Q: The target is an N-acetyltransferase from Actinomycetes: MTDDNRTNDPAANGDRDRDENETPVRDDNRAIPGDREIEVRDELENNRFALVVDEEYAGFAYYEKFTGMRDFTHTEIEGAFEGQGLSKILIKEALDQAIIAGDEIVATCPAVRRFIRKNPEYRDRVRVNE

The starting antibody Fv is: VH: QVQLVQSGAEVKKPGSSVKVSCKASGYTFSRYGLHWVRQAPGQGLEWIGWIISGLGWIEYNEKFKGKATITADESTNTAYMELSSLRSEDTAVYYCARSDDSPALDYWGQGTLVTVSS VL: DIQMTQSPSTLSASVGDRVTITCRSSQSVTLFLGVNLLEWYQQKPGKAPKLLIYKASNLQSGVPARFSGSGSGTEFTLTISSLQPDDFATYYCFQTYSRSFTFGQGTKVEVK

Folding the sequences together gives this model.
């Protein structure tokens, strides 16, 4: 399934007003749903995973790091990027990168708890903080 | 540099208890796991349990639940393991070890011999 | 608890030999993302163990390149490509998949 399976609508080019004399901005930003470049980066110095959409910060999953574990404390999506399903992508990638790094997960953040409840394969690496 | 220094050897009678200490230096103590491992004479290694003091997390090997109590003092960067109701089978060298990010036991203490004899 | 069984229990070898030690777990120690939560330790008499390999195949800093690890799931190997005098020791595998971590029983590599 491609990244924009929901957005493969044929009307996305909708505007014939492409300005051929200008930069390519007019070509892609208004009318055409496209493949956005989405990346989740572990920014260890800032204790967060950063969601980056087309080289712009779109959200963060903050954590407190202990050896062999991360406590995910809160998650935010920037206002311009809300309502697009991006928090699920951010949380999934953050958990996967942490687990690949060898970490167990503590889910203080409610959004992370909800994600784990819906994706039980993560439970073997999740620890309840008591 | 990371260093784990354990308390000295102990000779104990059956039925008594012992508390072994492990003083850590060279790293942020509260953020790393501190493990206890024993080795009876001529035998292999047995994992006892671990603590991450900054989280209050303690895990025990089921075999040692009720036998070992692991604690830590963040003000002195010292972990402790207390063994209760000592028997001759508890004679062993007891090691502390730090876990790293992978998580693996990358630094070990020098070991503490506990001898239980009448 | 996950049982870890090493073979052989004792191995006689000469300097220059290729040495292979096997560790089998009673259940998989591989996470759903492919991470192998298995380590290898070396121990010499009277000394604390020393980490050699983590995550089944990653060589710890300062460990000679003649050591390597491989495997996944329930079967793992430690290989010494050309045994050196310093390598006569006991080797342990260790799993951290479950929260009750377990060592294998050990493999003693001794001079032939």
């Amino acid at each position: 399934m491609t990244d924009d399976n929901r957005t493969n609508d044929p009307a996305a080019n909708g505007d014939r007003d492409r300005d051929e004399n200008e930069t390519p901005v007019r070509d892609d930003n208004r009318a055409i749903p496209g493949d956005r470049e989405i990346e989740v980066r572990d920014e260890l110095e800032n204790n967060r995973f950063a969601l980056v959409v087309d080289e712009e910060y779109a959200g963060f999953a903050y954590y407190e790091k202990f050896t062999g574990m991360r406590d995910f404390t809160h998650t935010e999506i920037e206002g311009a990027f809300e309502g697009q399903g991006l928090s699920k992508i951010l949380i999934k990638e953050a958990l996967d990168q942490a687990i690949i790094a060898g970490d167990e997960i503590v889910a203080t953040c409610p959004a992370v708890r909800r994600f784990i409840r819906k994706n039980p394969e993560y439970r073997d690496r999740v620890r309840v903080n008591e | 540099q990371v260093q784990l220094v354990q308390s000295g050897a102990e000779v104990k009678k059956p039925g008594s208890s012992v508390k072994v200490s492990c003083k850590a230096s060279g790293y942020t103590f509260s953020r790393y796991g501190l493990h206890w491992v024993r080795q009876a004479p001529g035998q292999g290694l047995e994992w006892i349990g671990w603590i991450i003091s900054g989280l209050g997390w303690i895990e025990y090997n089921e075999k040692f639940k009720g036998k070992a109590t692991i604690t830590a003092d963040e003000s002195t960067n010292t972990a402790y393991m207390e063994l209760s109701s000592l028997r001759s089978e508890d004679t062993a060298v007891y090691y502390c070890a730090r876990s790293d990010d992978s998580p693996a036991l990358d630094y070990w203490g020098q070991g503490t011999l506990v001898t239980v004899s009448s | 608890d996950i049982q870890m069984t090493q073979s052989p229990s004792t191995l006689s070898a000469s300097v220059g030999d290729r040495v292979t030690i096997t560790c089998r777990s009673s259940q998989s120690v591989t996470l759903f993302l492919g991470v192998n939560l298995l380590e290898w330790y070396q121990q010499k008499p009277g000394k604390a163990p020393k980490l050699l390999i983590y995550k089944a195949s990653n060589l710890q800093s300062g460990v000679p390149a003649r050591f390597s690890g491989s495997g996944s799931g329930t079967e793992f190997t430690l290989t010494i490509s050309s045994l050196q005098p310093d390598d006569f020791a006991t080797y342990y595998c260790f799993q951290t998949y479950s929260r009750s971590f377990t060592f294998g029983q050990g493999t003693k590599v001794e001079v032939k």

A: All structures and binding effects discussed here are computed predictions, not measurements.

Q: Numbering each chain sequentially, with H: for heavy, L: for light and no prefix for the target, would H:S102Y plus L:V35E help or hurt the interaction?

A: Hurt, and badly, the prediction says. H:S102 only grazes A101, while L:V35 rests against I100. A charge beside that isoleucine could be costly, as could a bulky tyrosine, but the mutant has no reliable pose to explain the loss.

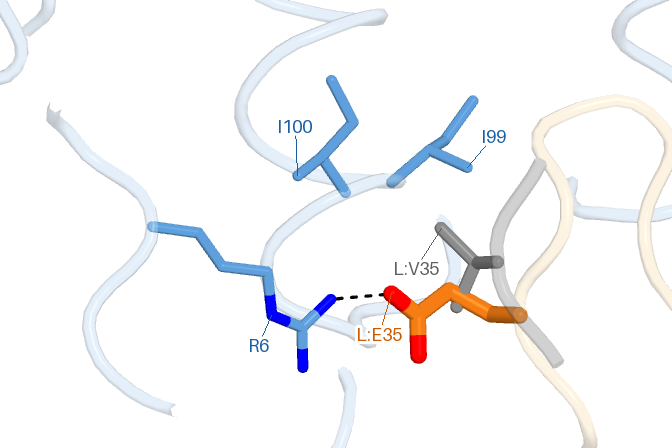
L:V35E is shown with R6, I99 and I100, with the old side chain gray, the new one orange and target residues blue. Here and below, any dashes link polar atoms that lie close in one sampled model; the text counts only contacts that most of the models share.

Q: Should I expect H:Y32N to boost binding?

A: Yes, a large boost is predicted, and this becomes the parent sequence. Either residue merely brushes T67, so the benefit seems indirect. In CDR-H3, the backbone of H:D100 gains a hydrogen bond to T67, and that of H:D101 bonds to K65 and G68. The H:D101 salt bridge to K65 and hydrogen bonds from H:R31 and L:K55 are lost, but a smaller residue may let the loop settle better.

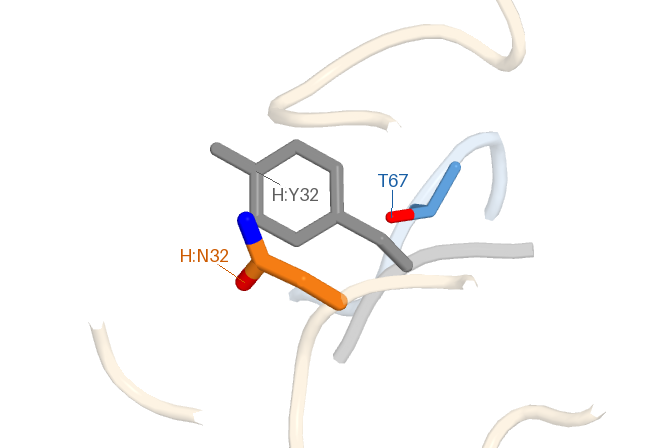
H:Y32N is shown beside T67.

Q: What happens to binding in the L:L31Y mutant?

A: It is predicted to go down. Tyrosine keeps leucine's contact with R125 and adds I99, while L:Y97 also engages R125. These added contacts don't explain the decline.

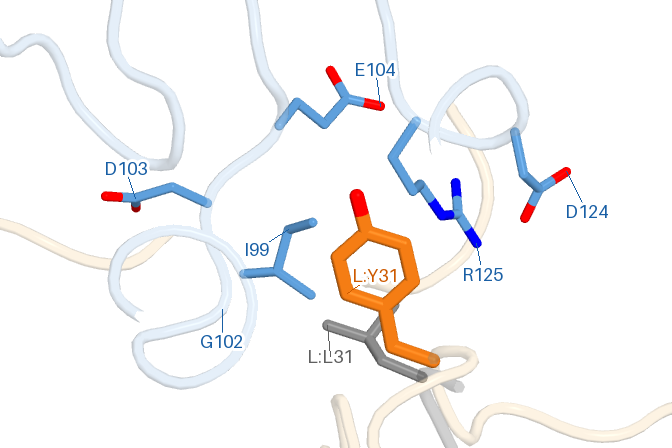
L:L31Y is shown with I99, E104 and R125.

Q: Is H:G33E worth pursuing for binding?

A: No, it is predicted to bind far worse. The glycine backbone hydrogen-bonds to T67, and the mutant cannot be placed with confidence. There may be little room for a side chain here.

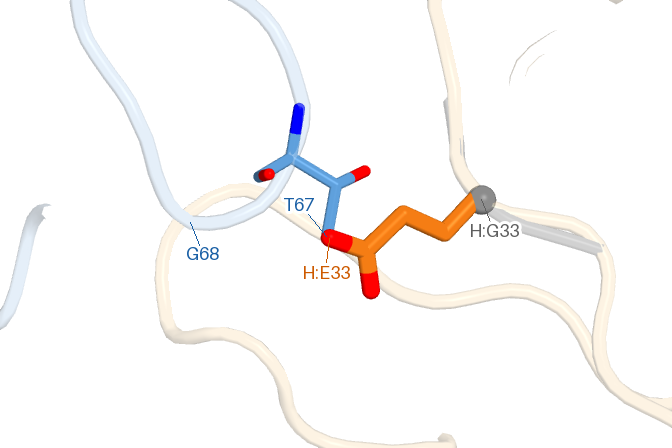
H:G33E is overlaid on the earlier pose, near T67 and G68.

Q: Before I order H:D100E with L:L31N, does the pair hurt binding?

A: No, it is predicted to help, and both substitutions join the parent sequence. H:E100 keeps the backbone bond to T67. L:N31 trades leucine's packing against R125 for a hydrogen bond to the I99 backbone, a job that suits a small amide. H:W50 and H:I52 replace H:L55 against M69, and H:E59 loses its salt bridge to R127. Neither substitution can be credited alone.

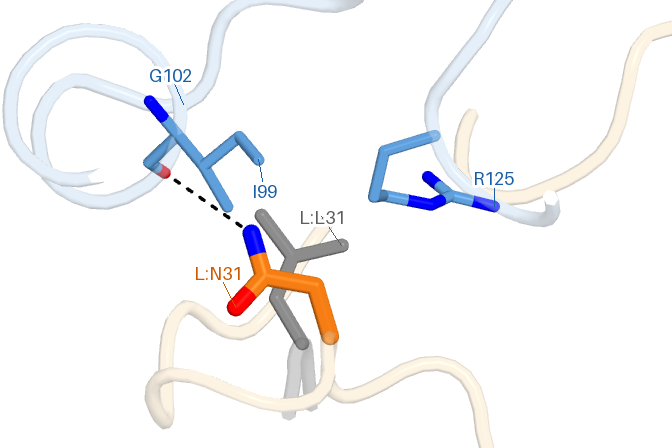
L:L31N is shown with I99, G102 and R125.

Q: Is the mutant with H:P103T and L:R99Y predicted to bind more strongly?

A: No, it is expected to bind more weakly. Proline sits against T67 and G68, which threonine hardly reaches. L:R99 lies along R127 and bonds to the V128 backbone, whereas tyrosine turns to G68 and E104. H:W50, H:I52 and H:W57 also leave M69, so lost packing may be the cost.

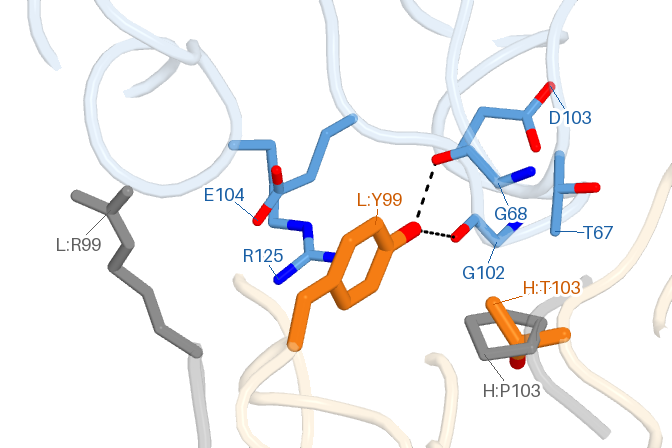
L:R99Y and H:P103T are shown near T67, G68 and E104, with the old binder overlaid on the new pose.

Q: Would H:G33S help or hurt?

A: Hurt, by a large predicted margin. Serine keeps the backbone bond and adds side-chain contact with T67. However, H:W50 and H:I52 leave M69, and the H:D101 salt bridge to K65, present again in the parent sequence, breaks. Even a small side chain seems to disturb the surrounding fit.

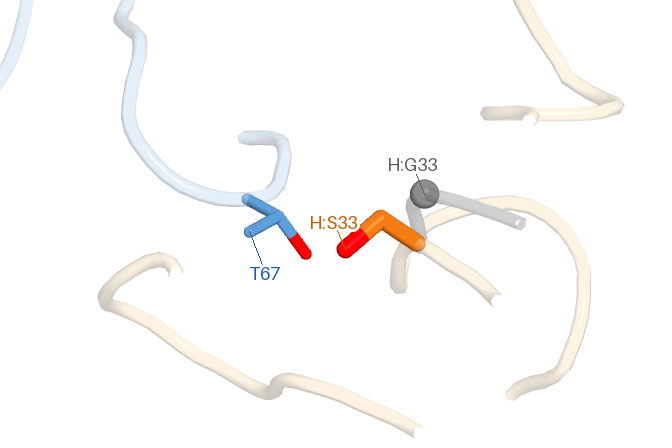
H:G33S is shown beside T67.

Q: Should I expect a boost from H:G33A with H:E100K?

A: No, expect a steep decline. Both positions keep their backbone bonds to T67, and alanine now presses against it. The same M69 and K65 contacts vanish as with serine, suggesting crowding again, though the charge reversal may contribute.

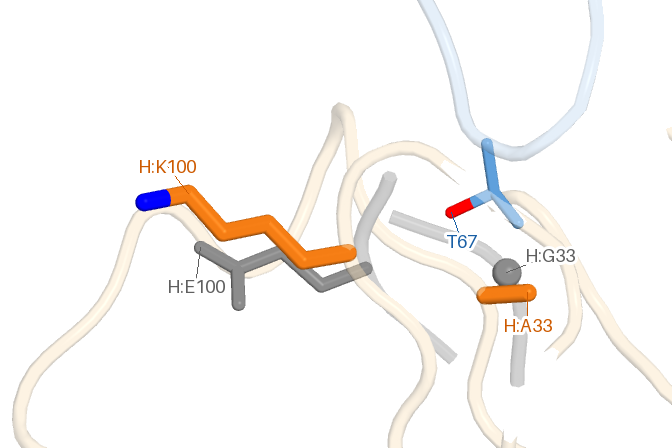
H:G33A and H:E100K are shown with T67.

Q: What happens to binding with L:L37M and L:Y97F?

A: It goes down in the prediction. Methionine settles against G102, which leucine only skims. Phenylalanine retains the R125 packing and backbone bonds but lacks the hydroxyl that bonds to D124. This pair alone cannot show which substitution is responsible.

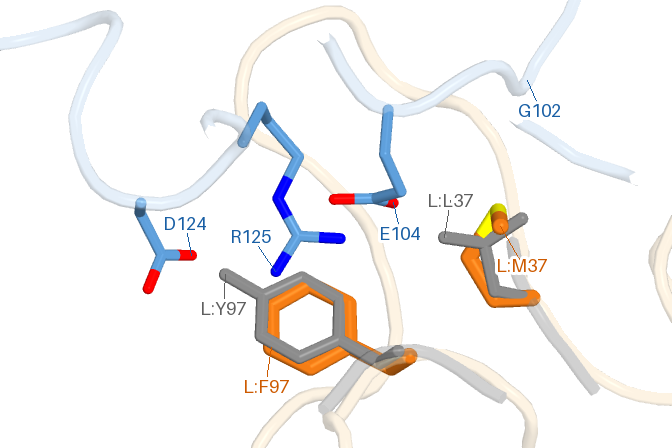
L:Y97F and L:L37M are shown with G102, E104, D124 and R125.

Q: Is H:L55H with L:F32S worth pursuing?

A: No, its predicted binding is worse. Histidine keeps the F66 contact, reaches M69 and hydrogen-bonds to D71. Serine, though, gives up most of the phenylalanine's packing against I99, E121, Y122 and R125. Losing that ring plausibly outweighs any gain, although the effects aren't separated.

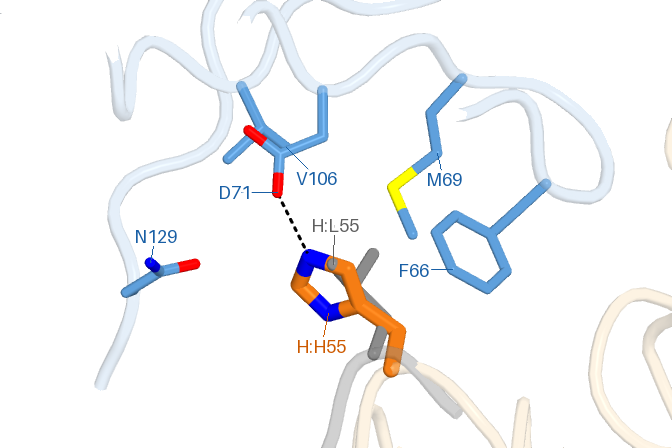
H:L55H is shown with F66, M69 and D71.

Q: Before L:N31T with L:Y97F goes on the order sheet, does it hurt binding?

A: Yes, predicted binding suffers. Threonine leans on R125 and drops asparagine's bond to the I99 backbone. L:F97 makes only faint contact with R125 here, without tyrosine's hydrogen bonds. The light chain may be losing anchors in two loops at once.

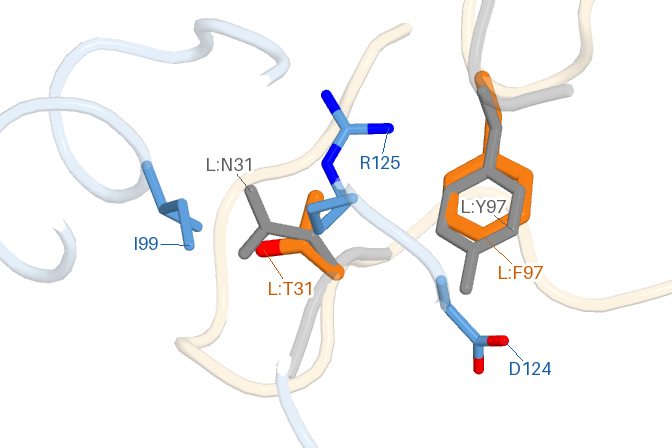
L:Y97F and L:N31T are shown with I99, D124 and R125.

Q: Is H:G33Q with H:W50N predicted to bind more strongly?

A: No, the prediction is weaker binding. Glutamine hydrogen-bonds to the T67 backbone, but asparagine loses tryptophan's packing against T67 and M69, and H:D101 loses its bonds to K65 and G68. Removing the tryptophan might make room for glutamine, which would fit a milder decline than in the other H:G33 mutants.

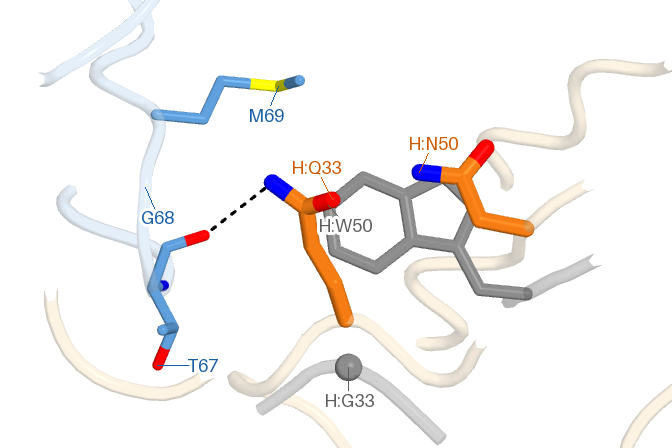
H:G33Q and H:W50N are shown with T67, G68 and M69.

Q: Would H:L55I with L:V35K help or hurt?

A: Neither, really, in the prediction, so the parent sequence stays. Isoleucine still meets F66 and adds a backbone bond to N129. Lysine keeps valine's I100 contact and reaches G102, perhaps because its long hydrocarbon stem can stand in for a nonpolar side chain.

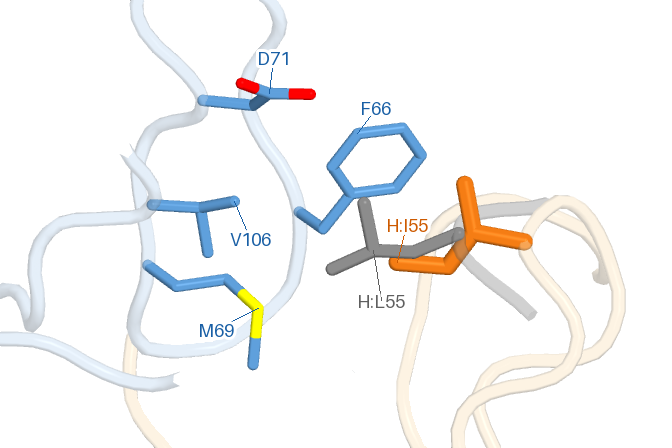
H:L55I is shown with F66, M69, D71 and V106.

Q: Should I expect L:Y97F alone to boost binding?

A: No, expect essentially no change, and it isn't carried forward. The D124 hydrogen bond goes, while the R125 packing and backbone bonds to R125 and R127 remain. The hydroxyl therefore looks dispensable. The earlier declines probably arise from L:L37M and L:N31T, alone or in combination with L:Y97F.

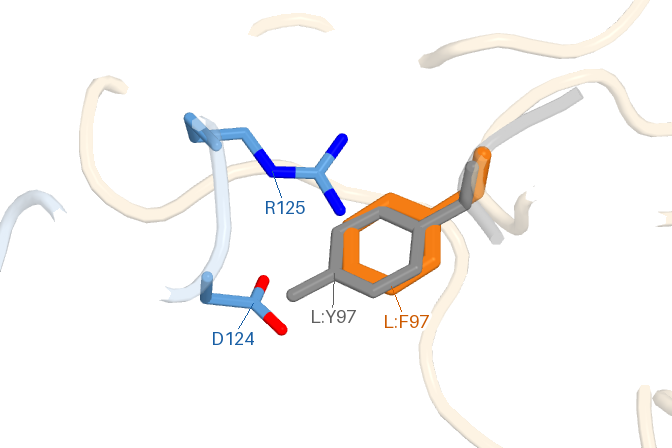
L:Y97F is shown with D124 and R125.

Q: What happens to binding with L:R99Y alone?

A: It is expected to go down. Tyrosine removes a positive charge beside R127 and hydrogen-bonds to that residue, which sounds favorable. But arginine's bond to the V128 backbone disappears, as do the L:Y97 backbone bond to R127 and the H:D101 salt bridge. Those may matter more than relieving the repulsion.

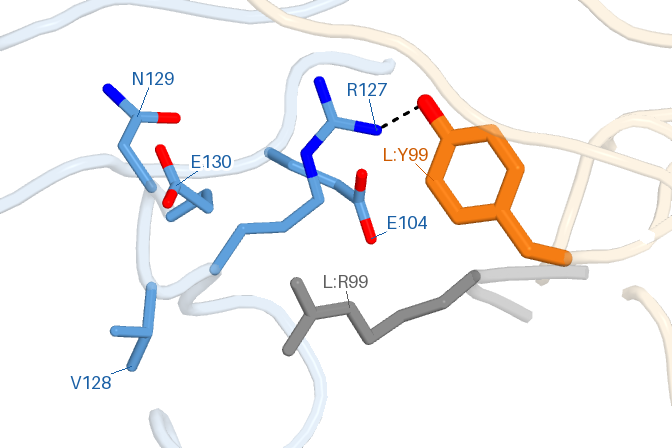
L:R99Y is shown with E104, R127 and V128.

Q: Is L:Y97I worth pursuing?

A: No, it is predicted to bind worse. Isoleucine keeps only the backbone bond to R125, losing the packing there and the bonds to D124 and R127. Since phenylalanine is tolerated, a flat aromatic ring against the arginine seems to be what counts.

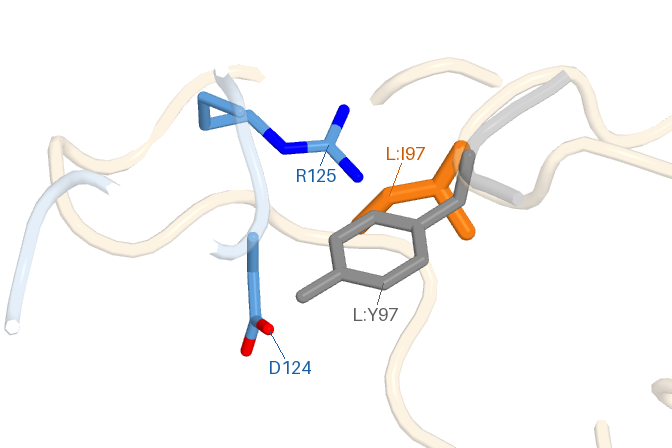
L:Y97I is shown with D124 and R125.

Q: Which design is best overall?

A: The one carrying H:Y32N, H:D100E and L:L31N, predicted to bind far better than the start, with a confidently modelled interface: VH: QVQLVQSGAEVKKPGSSVKVSCKASGYTFSRNGLHWVRQAPGQGLEWIGWIISGLGWIEYNEKFKGKATITADESTNTAYMELSSLRSEDTAVYYCARSEDSPALDYWGQGTLVTVSS VL: DIQMTQSPSTLSASVGDRVTITCRSSQSVTNFLGVNLLEWYQQKPGKAPKLLIYKASNLQSGVPARFSGSGSGTEFTLTISSLQPDDFATYYCFQTYSRSFTFGQGTKVEVK

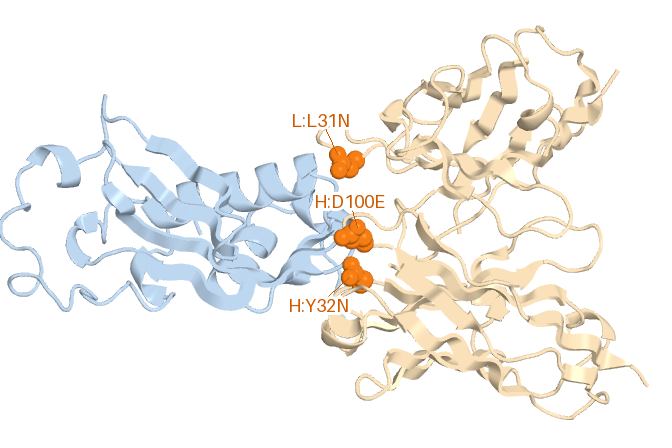
The final complex is shown with the target pale blue, the binder pale orange and the substituted side chains as orange spheres.

Q: What does this target want from a binder?

A: The predictions favor a close backbone fit along K65 to G68, with hydrogen bonds from H:R31, H:G33 and H:S99 through H:D101. That means glycine at H:33, where every mutant fares worse, and asparagine over tyrosine at H:32. Alongside, the hydrophobic H:W50, H:I52, H:L55 and H:W57 cover F66 and M69.

In the light chain, they favor an aromatic ring at L:97 against R125, and arginine over tyrosine at L:99, reaching the V128 backbone. With evidence only from paired substitutions, they also favor L:N31 bonding to the I99 backbone, together with H:E100, and the ring of L:F32 against I99 and Y122.

Avoid tyrosine at L:31 and isoleucine at L:97, and be wary of shrinking L:F32 or H:W50, or of placing an acid beside I100. A new local contact is no assurance of better predicted binding, especially when neighboring loops lose theirs.